# R48 and its neighbors: an antibody meets CheW

R48 projects from a loop of the chemotaxis protein CheW from Sphingomonadales, offering both a positive charge and a broad surface for packing. Our starting antibody Fv surrounds this arginine with two aspartates and a tyrosine.

Target sequence: MQDLYLIVEVAGQRAALPACYVESVVEVEDIAPVPCAPPHVFGLFALRSRVLTVIDTIAALGEGRSAAGEKQAVIVTVDGHLYGLLVDNVDDVVAIEAAPAQPRALLSPGWVRFSTGVLEHEGQPLLLIDVPAMIAGPLDLAA

Starting design: VH: QITLKESGPTLVKPTQTLTLTCTFSGFSSLDNLAARSWIRQPPGKALEWLASIKGITVKTYNPSLKSRLTVTKDTSKNQVVLTMTNMDPVDTATYYCARLDLWDFDYWGQGTLVTVSS VL: DIQMTQSPSSLSTSVGDRVTITCRASQDINVELAWYQQKPGKAPKLLIYDASTLQSGVASRFSGSGSGTDFTFTISSLQPEDVATYFCQQDYSIPYTFGQGTKLEIK

A model of the two together, with the target as the first chain:
């Protein structure tokens, strides 16, 4: 079964997002901080008529924190709610027929938690992001 | 520059199945994230949304017509196809292909008039 | 289904006049409303989204306002090229529905 994926870069890693979650790619600025928010929450952003939570994907992975300033975000819908996933770079939207393979056990702990498999595109591996898990964040350990 | 073009038969007999194709050109890869939609307008009447497809797998249909509609997408051909079964003279309309970006139809094809008569 | 009702159904006025068209939703749709212009024989063109935000490249004489159930579309100074039918459309819930249109003519 063929599907579409958005290819991105997160924390230096090429990754893919299933297009079924994706609403758009936007540049975000002036993200409002949220006091006492979980570590993976970067802040709030107004997209048109809606306010959405911006997720610091680097922080979610345990790889540091995203820098201040202008950023790219992938706008996703999960359970009827909008979120922005910060990414380092946005590449392309591609069709991939092959089902995801199992990731290797040598992934970092963050990527073990936040990937659902590995896709191959043009001879290169792409980690398939677990979008709902990324939004829930690393502190959702009681699950 | 995004361009959408509808193609298919202009005359269909009652009970036949209509198949329309929307061909996209001039788009970037990111424009594929936007849903592709079908909207019709009977002569002198309001627009009616029919169906949308996001990616290849996420399909939504107007509930009043859902049993008659199928939408599919072929990314290798840059095409979206609408199939509507059991056509009736009341289905005579101009059929538009449009892009749904977030929540608005921001680009439209020229439309194709489909007449349903014996 | 959310019904969208426009008023008036037709309007004839002079170049330079202020034009006002209203749209009423059958339920609260917040600001999830767009306005389209459709010239004879042409496809609709998006003018305004989110009730009041002007689409890029659209002339500043067009504006929109409202929230909830009552919305207003305004042309501040009618131009000859504005002869068209104008539609509102809600994007609050599926099925997306359109108003029946307002035909605008010049006297």
């Amino acid at each position: 079964m063929q599907d579409l994926y958005l290819i991105v870069e997160v924390a230096g890693q090429r990754a893919a997002l299933p297009a079924c979650y994706v609403e758009s790619v936007v540049e975000v600025e002036d993200i409002a901080p949220v006091p006492c928010a979980p570590p993976h929450v970067f802040g709030l952003f107004a997209l048109r008529s809606r306010v959405l939570t911006v997720i610091d994907t680097i922080a979610a992975l345990g790889e540091g924190r995203s820098a201040a300033g202008e950023k790219q975000a992938v706008i996703v819908t999960v359970d009827g709610h909008l979120y922005g996933l910060l990414v380092d770079n946005v590449d392309d939207v591609v069709a991939i027929e092959a089902a995801p393979a199992q990731p290797r056990a040598l992934l970092s702990p963050g990527w073990v938690r936040f990937s659902t498999g590995v896709l191959e595109h043009e001879g290169q591996p792409l980690l398939l992001i677990d979008v709902p898990a990324m939004i829930a964040g690393p502190l959702d350990l009681a699950a | 520059q995004i361009t959408l073009k509808e193609s298919g038969p202009t005359l269909v007999k009652p009970t036949q199945t209509l198949t329309l194709t929307c061909t996209f050109s001039g788009f970037s890869s990111l424009d594929n994230l936007a849903a592709r939609s079908w909207i019709r307008q009977p002569p002198g009447k309001a627009l009616e949304w029919l169906a949308s497809i996001k990616g290849i797998t996420v399909k939504t249909y107007n509930p009043s017509l859902k049993s008659r509609l199928t939408v599919t997408k072929d990314t290798s051909k840059n095409q979206v196809v609408l199939t509507m079964t059991n056509m009736d003279p009341v289905d005579t309309a101009t059929y538009y292909c449009a892009r749904l970006d977030l929540w608005d139809f921001d680009y439209w094809g020229q439309g194709t008039l489909v007449t349903v008569s014996s | 289904d959310i019904q969208m009702t426009q008023s008036p159904s037709s309007l004839s006025t002079s170049v330079g006049d202020r034009v006002t068209i209203t749209c009423r939703a059958s339920q609260d749709i917040n600001v999830e409303l767009a306005w389209y212009q459709q010239k004879p024989g042409k496809a609709p063109k998006l003018l305004i989204y989110d009730a009041s935000t002007l689409q890029s490249g659209v002339a500043s004489r067009f504006s929109g306002s409202g929230s909830g159930t009552d919305f207003t579309f305004t042309i501040s100074s009618l131009q000859p090229e504005d002869v068209a039918t104008y539609f509102c459309q809600q994007d609050y819930s599926i099925p997306y529905t359109f108003g029946q249109g307002t035909k605008l003519e010049i006297k």

Antibody residues are labelled VH or VL and numbered sequentially along each chain; unlabelled residues belong to CheW. The site also includes S49 and R50, the stretch from A19 to V25, the N-terminal residues, and a strand carrying V90, D92 and V93. All structures, and all verdicts on binding, come from computation rather than measurement.

## 1. VH S29D + VH L30H

Predicted binding is sharply reduced. In the working design, VH S29 hydrogen-bonds to D92 and VH L30 rests against V90. The variant cannot be placed reliably on CheW. An aspartate facing D92 would probably be repelled, but the two mutations' effects cannot be separated.

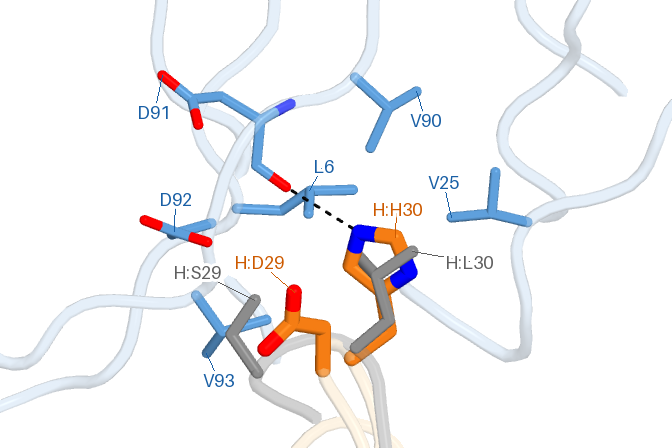
VH S29D and VH L30H near V90 and D92, with old side chains gray, new ones orange and target residues blue. The close-ups each come from a single predicted structure, whose polar contacts are dashed; only those that persist from model to model count as bonds in the text.

## 2. VH N32L + VH W103E

This pair underperforms in silico. VH L32 packs against V93, which the asparagine only grazes. VH E103 forms a salt bridge with R50, but gives up the tryptophan's packing against R48, R50 and L82. A charge pair may be poor compensation for that broad aromatic surface.

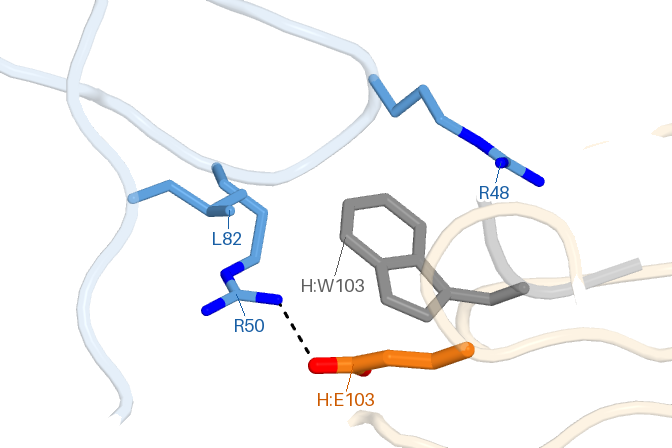
VH W103E beside R48, R50 and L82.

## 3. VH L33I

Predicted binding is essentially unchanged. Isoleucine keeps the contacts with V22 and V93 and adds L6, suggesting that this hydrophobic patch accepts either isomer. The working design retains leucine.

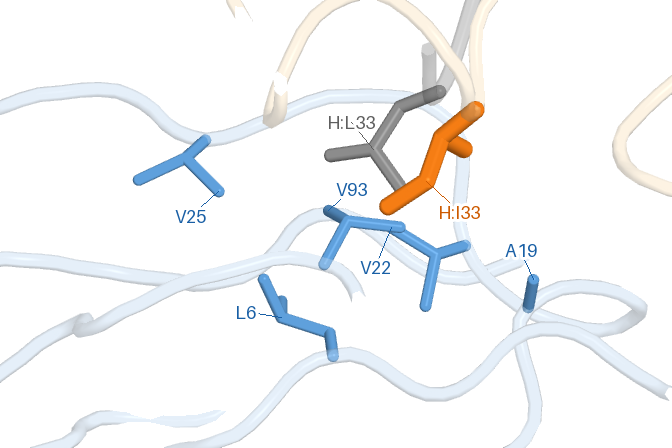
VH L33I among L6, V22 and V93.

## 4. VL Y49Q

The mutation comes out about level and is not kept. Like the framework tyrosine, glutamine lies against R48, and it adds a hydrogen bond. An aromatic ring appears dispensable here.

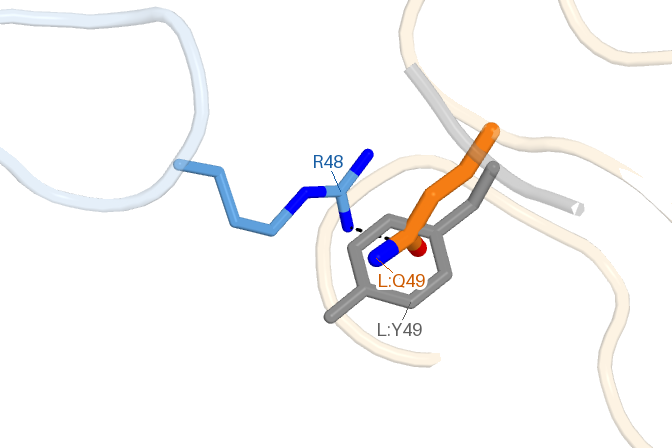
VL Y49Q next to R48.

## 5. VH S29I

The modelled interface deteriorates. Isoleucine loses the hydrogen bond to D92 and only skims D92 and V93. This single mutation suggests that a small hydroxyl suits the carboxylate better than a branched hydrocarbon does.

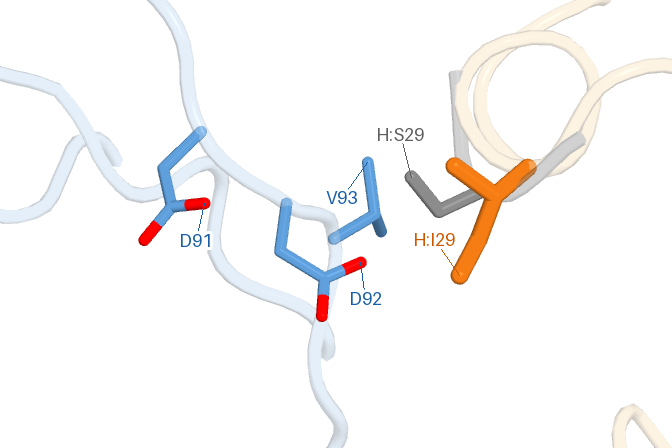
VH S29I facing D92 and V93.

## 6. VH K54E + VH I56L + VH L102K

The combination is computed to be strongly unfavorable, and yields no dependable binding geometry. In the working design, VH K54 pairs with E23 and hydrogen-bonds to the backbone of C20 and V22. VH I56 covers Q2, D3 and L4, while VH L102 sits loosely near R48. Glutamate beside E23 and lysine near R48 would each bring like charges together, a plausible cause.

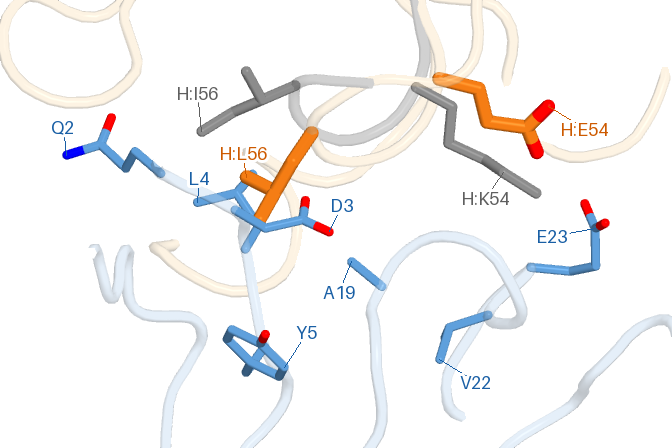
VH K54E and VH I56L, laid onto the earlier design's pose, near Q2, D3, L4, V22 and E23.

## 7. VH S29V + VH D104W + VL E32Q

This variant falls far behind in the prediction, with its placement uncertain. Three polar anchors are altered at once: the VH S29 hydrogen bond to D92, the VH D104 salt bridge to R48, and the VL E32 links to S49 and R50. Removing two negative charges likely weakens the match to the arginine loop.

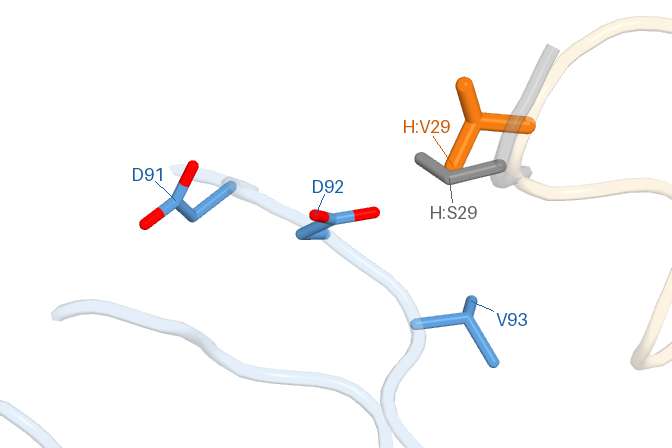
VH S29V near D91, D92 and V93.

## 8. VH I56L + VL I94E

Predicted binding is improved, and both mutations enter the working design. VH L56 covers Q2, D3 and L4 as isoleucine does, and VL position 94 has no lasting target contact in either form. Elsewhere, VH L33 gains packing against L6. The contacts do not clearly explain the benefit.

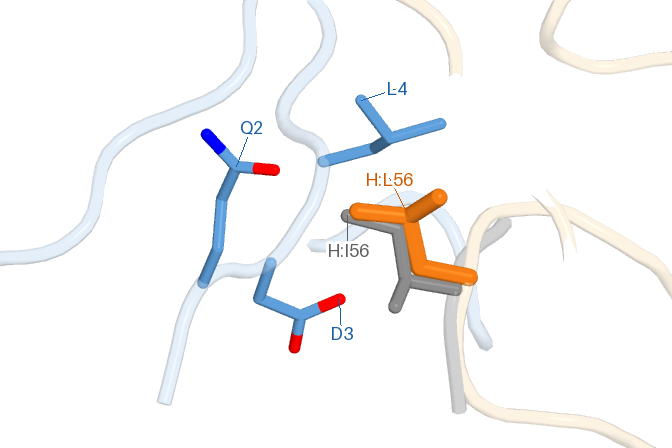
VH I56L against Q2, D3 and L4.

## 9. VH A34H + VH D101Y + VL Y92L

The modelled interface improves, so all three are carried forward. Where alanine makes no steady contact, VH H34 packs against S24 and hydrogen-bonds to it. VH Y101 only brushes S24 and R48, much as the aspartate brushes R48, and VL position 92 remains without a stable partner.

Nearby, the VH L102 backbone gains a hydrogen bond to R48 and VL D50 gains one to the S49 backbone, while VH W103 loses its R48 packing. Reaching S24 is an attractive explanation, although the credit belongs to the set.

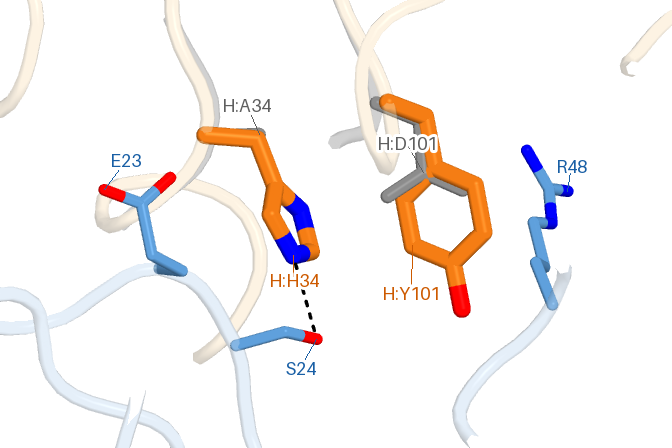
VH A34H and VH D101Y near E23, S24 and R48.

## 10. VH L33A + VH G55F + VL D50S

A large drop in predicted binding follows, and the antibody shifts on the target. VH A33 meets S24 and V25 instead of the leucine's partners L6, A19, V22 and V93. VH F55, replacing a glycine that scarcely reaches L4, takes over L6 and V93. VL S50 keeps a hydrogen bond to S49 but loses the packing and backbone bond.

VH S29 also parts from D92, and VH L56 from Q2 and D3. Moving bulk between loops may have pulled these anchors out of register.

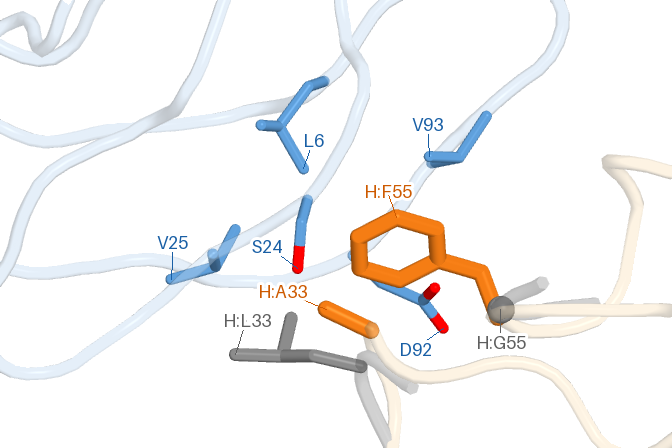
VH L33A and VH G55F near L6, S24, V25 and V93, with the old binder laid onto the new pose.

## 11. VH S29F + VH L30Y + VL D50I

These mutations underperform badly in silico. VH F29 lies against V90 and D92 without the serine's hydrogen bond, and VH Y30 contacts V25 instead of D92. VL I50 packs against R48 and S49 but no longer hydrogen-bonds to S49. VH L33 also loses L6 and A19, and VH H34 its bond to S24, perhaps because two large rings displace CDR-H1.

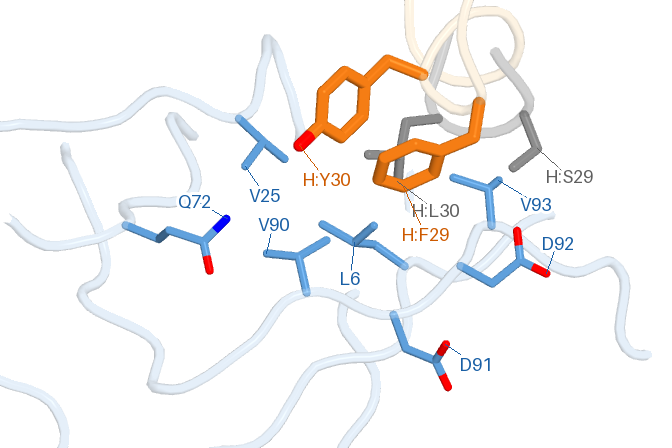
VH S29F and VH L30Y near V25, V90 and D92.

## 12. VH V58L + VH W103Q

The modelled interface deteriorates markedly. VH L58 preserves the contact with C20. VH Q103 still touches R50 and adds a hydrogen bond, but loses L82. Meanwhile, VH H34 trades S24 for the E23 backbone, and VH L56 loses L4. As in round 2, removing the tryptophan is a likely cost, though neither round isolates it.

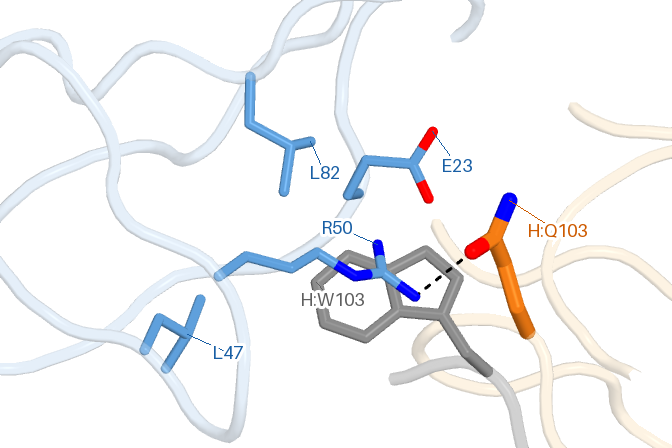
VH W103Q beside L47, R50 and L82.

## 13. VH L30K + VH L33I + VL Y49W

The prediction shows little difference, and the working design stands. VH K30 maintains packing against D92 and adds a hydrogen bond to the V90 backbone. VH I33 keeps V22 and V93 while exchanging L6 and A19 for S24. VL W49 rests on R48 as tyrosine does. Each may be tolerated, or gains and losses may cancel.

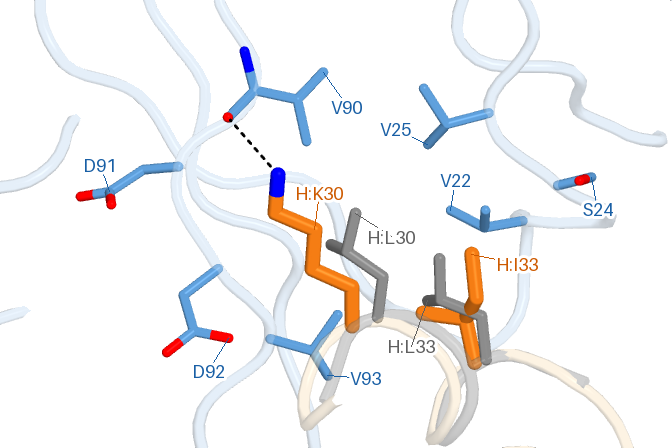
VH L30K and VH L33I near V22, S24, V90, D92 and V93.

## 14. VH G55A

Alanine comes out ahead in the prediction and is kept. Whereas glycine hardly contacts L4, alanine packs against A19. Its neighbors engage too: the VH L56 backbone hydrogen-bonds to D3, and VH T57 both bonds to and packs against D3. The methyl group may fill a small gap while steadying CDR-H2.

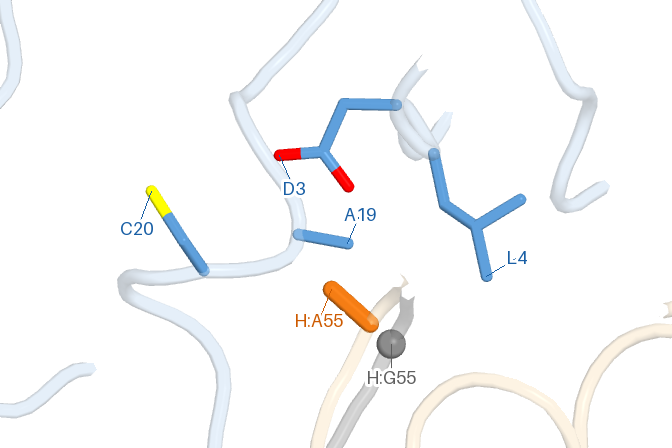
VH G55A near D3, L4, A19 and C20.

## What CheW asks of a binder

The best design carries VH A34H + VH G55A + VH I56L + VH D101Y + VL Y92L + VL I94E. Its predicted binding is far better than the starting design's, and its interface is modelled with confidence.

Final design: VH: QITLKESGPTLVKPTQTLTLTCTFSGFSSLDNLHARSWIRQPPGKALEWLASIKALTVKTYNPSLKSRLTVTKDTSKNQVVLTMTNMDPVDTATYYCARLYLWDFDYWGQGTLVTVSS VL: DIQMTQSPSSLSTSVGDRVTITCRASQDINVELAWYQQKPGKAPKLLIYDASTLQSGVASRFSGSGSGTDFTFTISSLQPEDVATYFCQQDLSEPYTFGQGTKLEIK

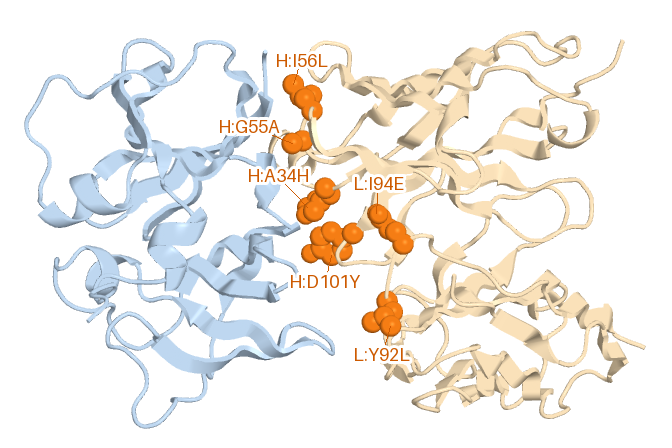
The final complex, with CheW pale blue, the binder pale orange and side chains that differ from the start as orange spheres.

Around R48, S49 and R50, the predictions favor keeping the acidic partners VH D104, VL E32 and VL D50, along with VH W103 spanning R50 and L82. Opposite E23, they favor the positive VH K54. These preferences are inferred from combined mutations.

Single mutations give firmer support to serine at VH 29, bonding to D92, and alanine at VH 55, touching A19. The models also favor leucine or isoleucine at VH 33 against V22 and V93, an aliphatic side chain at VH 56 over the N-terminus and, as part of a set, histidine at VH 34 reaching S24. VL 49 appears permissive among side chains that cover R48.

The predictions argue against facing target charges with like charges, replacing polar anchors with hydrophobic bulk, and shrinking VH 33 while placing a large ring at VH 55.